The target is the lichenan-specific phosphotransferase enzyme IIA component from Lactobacillaceae, and the binder is an antibody Fv, numbered sequentially along each chain. All structures and binding effects here are predicted by computation, not measured.

Target: MQHRMYDEDKGAVMVSMKAEQMAAMMTLMSAAGDAENATMTAIDEAKAGHAERSRKLLKQADAKLKQAHQAQTQMLTYEARGEKVDVTLLMVHSQDHLMSAMTIRRLADEIIDLYQQVQARK

Starting design: VH: QVQLVQSGAEVRKPGASVKVSCKASGDTSGLLIISWVRQAPGQGLEWMGGIFPALRAANYAQAFQGRVTITANESTSTAYMELSSLRSEDTAIYYCARHEFYERPLDYWGAGTLVTVSS VL: DIQMTQSPSTLSASIGDRVTITCRASEGLSKYIAWYQQKPGKAPKLLIYKLSNLASGAPSRFSGSGSGTDFTLTISSLQPDDFATYYCQQTMNSPLTFGGGTKLEIK

Folding the sequences together gives this model.
């Protein structure tokens, strides 16, 4: 049994901050994955000529990216308060997935526009 | 190869809680999610939630939010699902299953744990 | 949440038949759909992932197809071992919802 867990003030605060950071990282990774999937699906719908379904899926992707950004902001807030933030391979991996989802989302507008131009020419 | 071994059948009264275990063995490397799926008698599959053991972080289906708690013990490679405030409608087989974090199909399943809720 | 509507709920067929089971999603899924086979008293078993990829050990007579919101599991020539219940699952967004199932029975 850890003696630091018996210090109600410091132990409870440390456990709460670690747990919140871990939950935020889970949220970030899950929402980034959802956003990436919705974005790729929106591209496929545009490829198939379903512009309205594509636009709806992009809105869903944007909502998921907002959720992922909020989770990232929560982790940055801990660091800005001077709290120690462990940089682990898993933390780096989670940021890589957010960056990937954001990049795909940015490119999706260009890819969808290209499909629309191709389909207009027939 | 991955094996998921679940704890044995449980009988509970309405209002009680039940905790089911799922021990993973074999190749458990990587970014693995342990999910819980239930199946009432004669009914379909219902995803309850999942846990990423490396983070000890879980997510839950909205229908189970507030009644289910999913936890993990990394030293024993065991995940747990606890369902509280049991009702007769919670009588079901509870499966654990796993997927990789980014590859979401459930590729390995436990044999299931029958939970019976009766007065 | 993405709803998955599976049809038919029960299907009777004879050995050698070509069987199709359909699944409709409330939103477009692209390739983010999986199929499971479940025999009585046993856990589900992954059969198809990412729309059309056969899981390890799945017989080649099973195939998955579809696009947009409409998806199909096909058994090209039904075998005795194939009488089971089949479930689709969307894998696009959490929560990872299942269809209601299709029980495939011998005619």

The antibody lies across target helices. Heavy-chain Phe52, Leu55, Ala57 and Phe101 cover a greasy patch around target Met26, heavy-chain Tyr102 meets target His93 and His97, and heavy-chain Arg104 forms a salt bridge with target Asp34. The light chain hydrogen-bonds to target Asp34, Asn37, Asp44 and Gln60. Each variant is built on, and compared with, the best design so far, the incumbent.

## Variant 1

Heavy-chain Leu31, in CDR-H1, packs against target His93. What does L31R do?

The modelled interaction gets weaker, and no reliable pose emerges. Trading a compact hydrophobic contact for a long, charged side chain may be costly in these surroundings. The starting design stays.

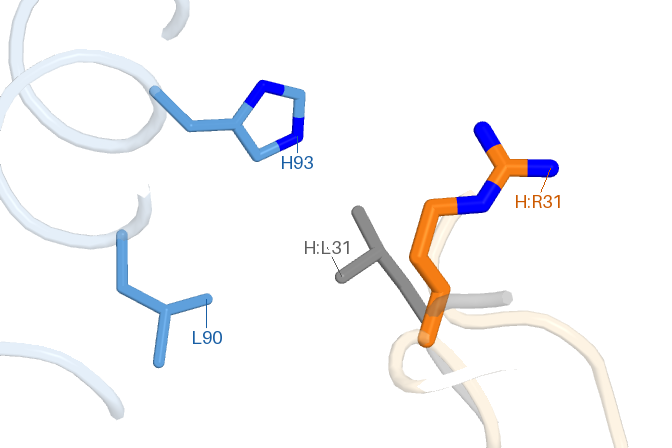
Heavy-chain L31R near target Leu90 and His93, with the old side chain gray, the new one orange and target residues blue. Dashes in these pictures mark polar contacts in a single prediction; the text counts only contacts that most of the models share.

## Variant 2

Heavy-chain Pro105 has no steady target contact, while light-chain Glu27 hydrogen-bonds to target Gln60. How do heavy-chain P105Y and light-chain E27F fare together?

This variant is expected to be a stronger binder and becomes the incumbent. Phe27 lies against target Lys56 and Leu57, and the light-chain Ser94 backbone gains a hydrogen bond to target Lys64. Covering leucine and the lysine's hydrocarbon stem plausibly helps, though Tyr105, still without a steady contact, could contribute indirectly.

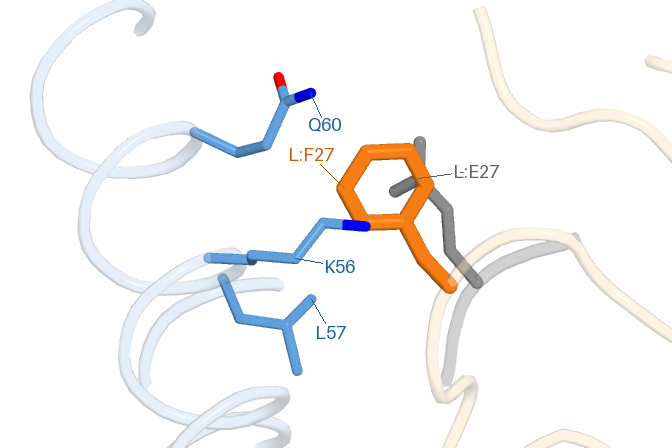
Light-chain E27F beside target Lys56, Leu57 and Gln60.

## Variant 3

Heavy-chain Ala57 rests on target Met26. Heavy-chain Tyr102 packs against target His93 and His97, hydrogen-bonding to the former. What follows from A57L with Y102S?

The calculation strongly disfavors the pair and finds no dependable pose. Leucine may crowd the methionine patch, and serine may be too short to reach the histidines, but their effects cannot be separated.

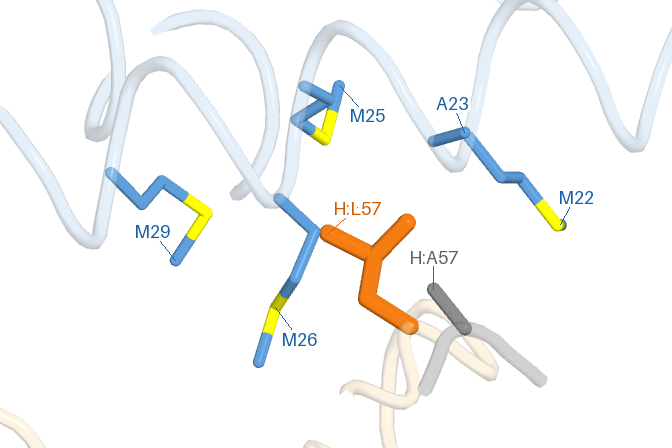
Heavy-chain A57L among target Met22, Ala23, Met25, Met26 and Met29.

## Variant 4

Heavy-chain Leu31 touches target His93, and heavy-chain Tyr102 touches both target histidines. What if L31R comes with Y102E?

The modelled interaction gets stronger, and both mutations are carried forward. Glu102 packs against His97, Arg31 has no steady contact, and heavy-chain Asn59 and Phe101 lose some packing around target Met26. These contacts do not explain the gain. Glutamate may suit the histidines or offset the arginine's charge; since L31R alone was disfavored in the starting design, context evidently matters.

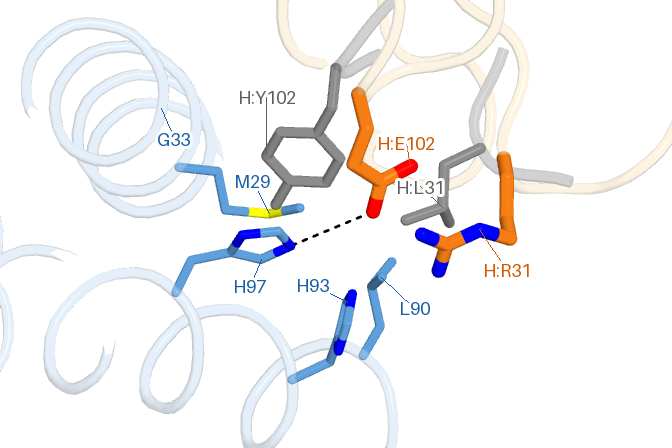
Heavy-chain Y102E and L31R with target Met29, Gly33, Leu90, His93 and His97.

## Variant 5

Heavy-chain Ala57, in CDR-H2, now touches target Met22 and Met26. What is the effect of A57I alone?

The result is expected to be a much weaker binder. Ile57 also reaches target Leu90, but heavy-chain Phe52 and Leu55 come off Met26, and light-chain Tyr32 loses its hydrogen bond to target Asn37. Extra bulk probably displaces better-fitting neighbours, which would also fit the variant containing A57L.

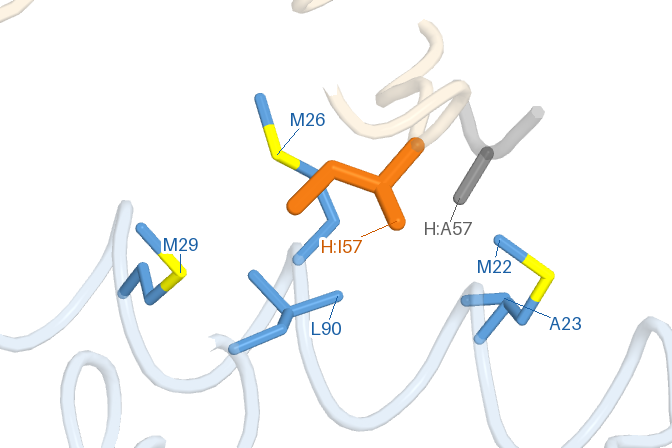
Heavy-chain A57I with target Met22, Ala23, Met26, Met29 and Leu90.

## Variant 6

Heavy-chain Leu55 nestles among target Met22, Met25, Met26 and Leu90, while heavy-chain Ala58 only grazes Met26. How does L55I with A58L compare?

The modelled interaction becomes far weaker, with no trustworthy pose. Isoleucine branches closer to the backbone than leucine and may fit this patch poorly, or the larger residue at 58 may distort the loop.

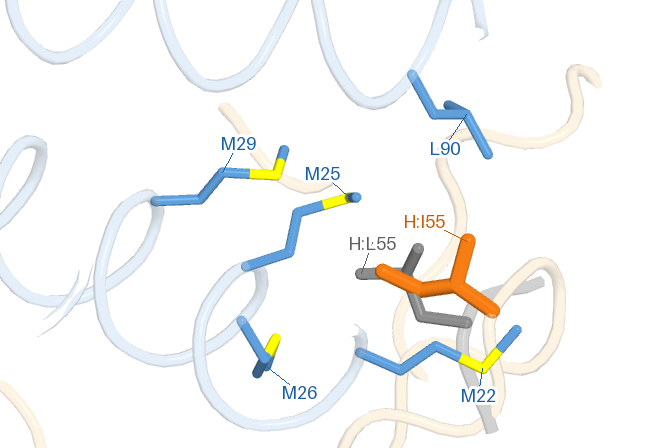
Heavy-chain L55I against target Met22, Met25, Met26, Met29 and Leu90.

## Variant 7

Heavy-chain Ile33 brushes target Met26, and light-chain Phe27 covers target Lys56, Leu57 and Gln60. What comes of heavy-chain I33V plus light-chain F27I?

Predicted binding is about the same, so the incumbent stays. Val33 has no steady contact, heavy-chain Phe101 regains Met26, and Ile27 covers the same residues as phenylalanine. Position 27 seems to need hydrophobic surface more than an aromatic ring.

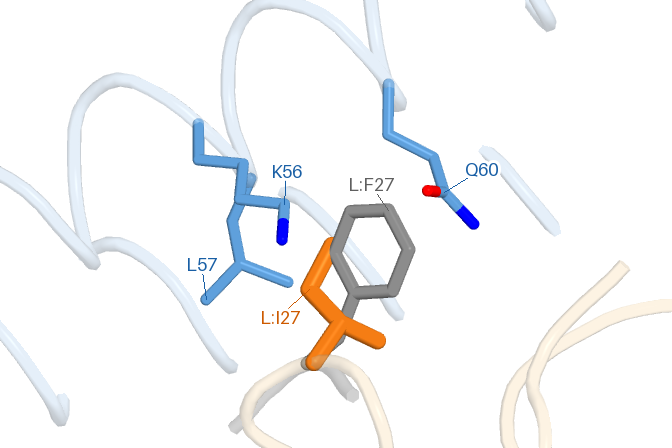
Light-chain F27I beside target Lys56, Leu57 and Gln60.

## Variant 8

Heavy-chain Gly50 scarcely meets target Met26, whereas heavy-chain Phe52 packs against target Met26, Met29 and Leu90. What do G50E and F52L do together?

The calculation is essentially indifferent, and neither is kept. Leu52 retains only Met26, Glu50 also packs there, and heavy-chain Glu102 gains a hydrogen bond to target His93. The new contacts may make up for the lost reach of the ring.

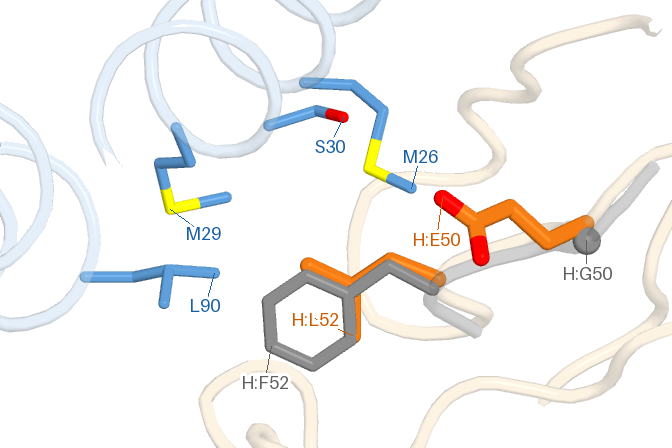
Heavy-chain F52L and G50E with target Met26, Met29, Ser30 and Leu90.

## Variant 9

Heavy-chain Ile33 skims target Met26. Light-chain Met92, in CDR-L3, packs against target Asn37, Ala38, Thr41 and Leu57, and its backbone hydrogen-bonds to Asn37. What happens with heavy-chain I33W and light-chain M92W?

A much weaker binder is expected. Trp33 packs on Met26, and Trp92 hydrogen-bonds to Thr41 but leaves Leu57. Light-chain Ser26 and Phe27 lose target Lys56, and heavy-chain Arg104 loses its bond to the target Ser30 backbone. One or both rigid rings probably push the antibody out of position.

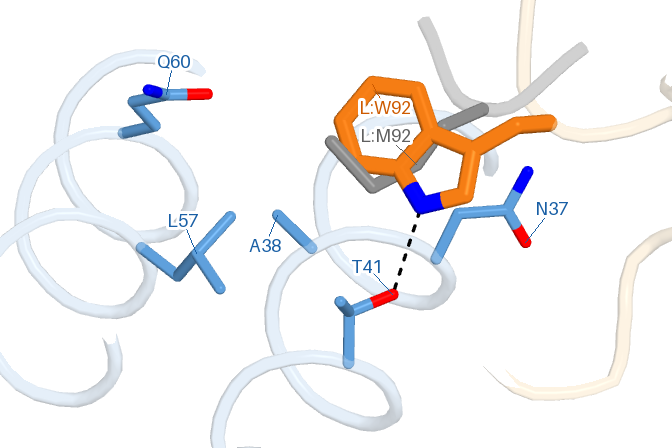
Light-chain M92W with target Asn37, Ala38, Thr41, Leu57 and Gln60.

## Variant 10

Heavy-chain Phe52 spans target Met26, Met29 and Leu90, and light-chain Gly28 lightly touches target Thr41, Glu45 and Leu57. Where does heavy-chain F52L with light-chain G28R lead?

It is heavily disfavored by the calculation. Arg28 forms a salt bridge with Glu45 but sits close to the like charge of target Arg53. Leu52 misses Leu90, heavy-chain Leu55 leaves Met26, and the light chain loses target Lys56. F52L was tolerated alongside G50E, so suspicion falls on Arg28, although Glu50 may have compensated there.

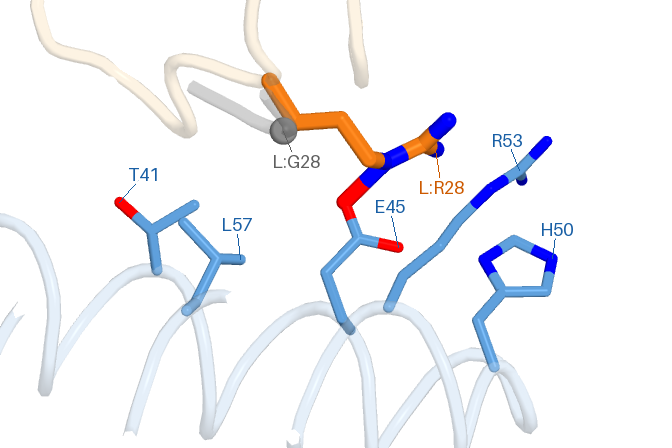
Light-chain G28R with target Thr41, Glu45, His50, Arg53 and Leu57.

## Variant 11

Heavy-chain Arg31 has no steady target contact, and light-chain Gly28 just reaches target Thr41, Glu45 and Leu57. How do heavy-chain R31E and light-chain G28N fare?

The modelled interaction gets weaker. Glu31 hydrogen-bonds to target His93 and His97, and Asn28 to Glu45, yet heavy-chain Phe52 and Leu55 leave target Met26, and light-chain Ser26 loses its backbone bond to target Lys56. Both replacements for Gly28 coincide with losing that bond, hinting that CDR-L1 fits best with glycine here.

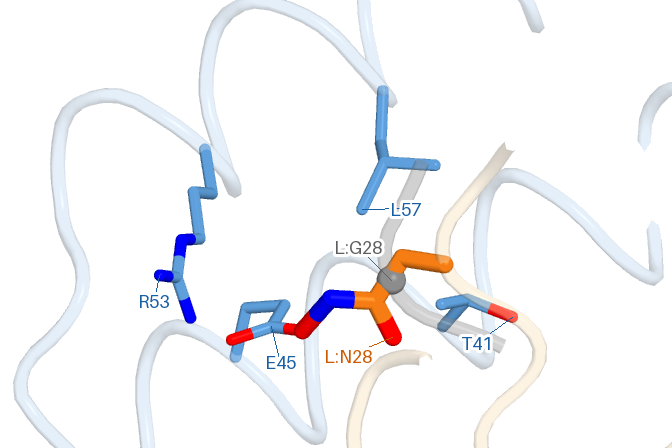
Light-chain G28N with target Thr41, Glu45, Arg53 and Leu57.

## Variant 12

Heavy-chain Arg31 lacks a steady partner on the target, and light-chain Leu29 makes only glancing contact with target Thr41 and Glu45. What about heavy-chain R31Q with light-chain L29W?

The calculation strongly disfavors this variant, and its pose is uncertain. A hydrophobic residue at light-chain 29 often anchors CDR-L1 from within, so tryptophan could deform the loop, though Gln31 may share responsibility.

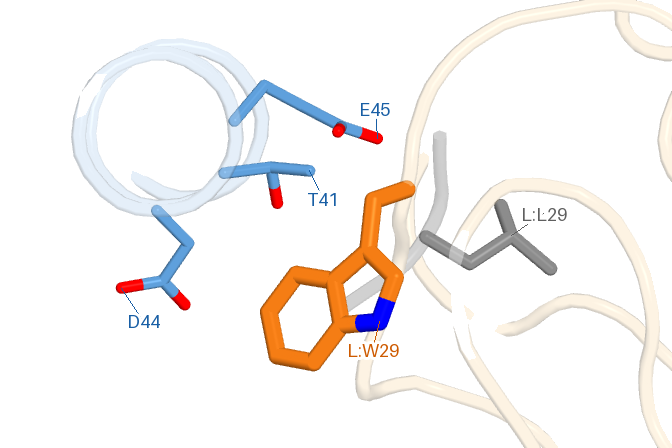
Light-chain L29W, overlaid on the incumbent's pose, near target Thr41, Asp44 and Glu45.

## Variant 13

Heavy-chain Arg104, in CDR-H3, pairs with target Asp34 and hydrogen-bonds to the target Ser30 backbone. Light-chain Tyr32 packs against and hydrogen-bonds to target Asn37. What results from heavy-chain R104I and light-chain Y32F?

This is expected to be a far weaker binder, and no convincing pose appears. Neither new side chain can form those polar bonds, a likely cause, though the share of each is unknown.

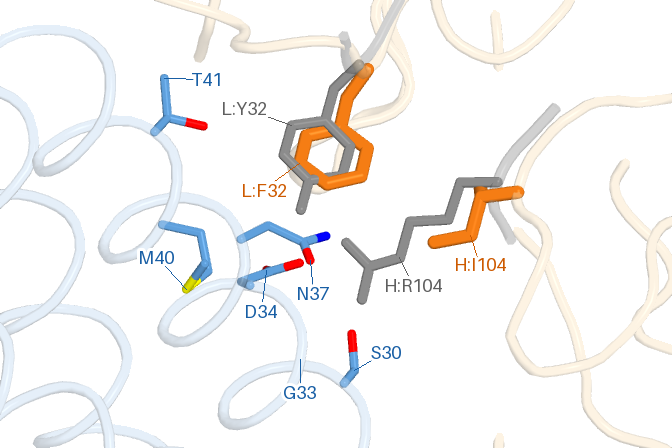
Heavy-chain R104I and light-chain Y32F, overlaid on the incumbent's pose, with target Ser30, Gly33, Asp34, Asn37, Met40 and Thr41.

## Variant 14

Heavy-chain Phe101 leans on target Met29, while light-chain Ser30 touches target Thr41 and hydrogen-bonds to target Asp44. What do heavy-chain F101V and light-chain S30G bring?

The modelled interaction gets much weaker. Val101 still reaches Met29, but Gly30 has no hydroxyl for Asp44, and light-chain Met92 loses target Thr41 and Leu57. A loosened light-chain grip is plausible, although the smaller valine may also matter.

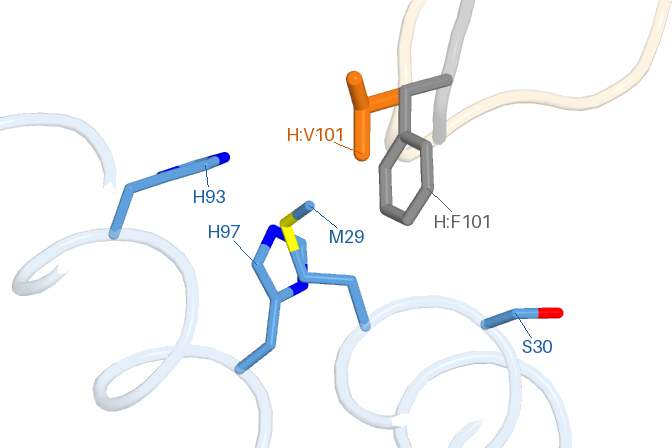
Heavy-chain F101V with target Met29, Ser30, His93 and His97.

## Variant 15

Light-chain Pro95, in CDR-L3, makes no steady contact with the target. What does P95L do?

It is favored by the calculation and is kept. Leu95 has no steady contact either, but light-chain Ser94 gains a hydrogen bond to target Asp34 and heavy-chain Glu102 one to target His93, while light-chain Asn93 loses target Asp34 and Gln60. Removing proline's backbone constraint probably lets the loop settle differently.

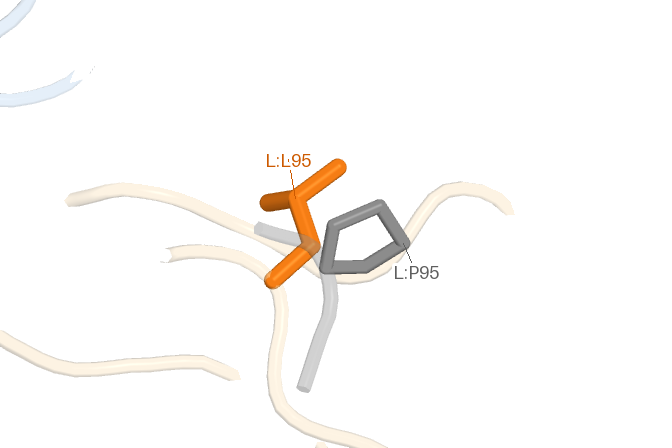
Light-chain P95L, with no target residue near enough to draw.

## The resulting design

The overall best carries heavy-chain L31R, Y102E and P105Y with light-chain E27F and P95L. It is expected to be a much stronger binder than the start, with a confidently modelled interface in which heavy-chain Arg31 now hydrogen-bonds to target His93.

Final design: VH: QVQLVQSGAEVRKPGASVKVSCKASGDTSGRLIISWVRQAPGQGLEWMGGIFPALRAANYAQAFQGRVTITANESTSTAYMELSSLRSEDTAIYYCARHEFEERYLDYWGAGTLVTVSS VL: DIQMTQSPSTLSASIGDRVTITCRASFGLSKYIAWYQQKPGKAPKLLIYKLSNLASGAPSRFSGSGSGTDFTLTISSLQPDDFATYYCQQTMNSLLTFGGGTKLEIK

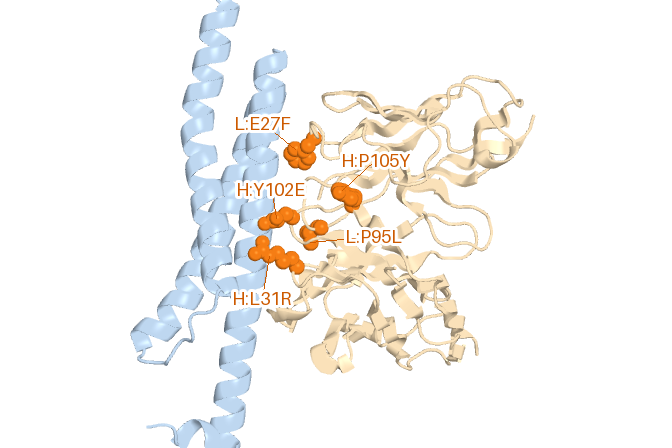
The whole final complex, with the target pale blue, the binder pale orange and side chains that differ from the start as orange spheres.

## What the target wants

The predictions favor closely fitted hydrophobic side chains over target Met22, Met25, Met26, Met29 and Leu90: heavy-chain Phe52, Leu55 and Phe101, with a small Ala57. Target Lys56 and Leu57 suit a hydrophobic light-chain 27, and flexible light-chain Met92 fits between target Asn37, Thr41 and Leu57.

On the polar side, they favor heavy-chain Arg104 and light-chain Ser94 at target Asp34, light-chain Tyr32 at target Asn37, and light-chain Ser30 at target Asp44. Heavy-chain Glu102 and Arg31 are favored together at the target histidines, and leucine is preferred to proline at light-chain 95.

The clearest thing to avoid is bulk at heavy-chain 57. On the less certain evidence of paired mutations, the predictions also discourage replacing light-chain Gly28, inserting tryptophan at heavy-chain 33 or light-chain 29 or 92, and stripping away the polar anchors. A new contact is not enough if it unseats existing ones.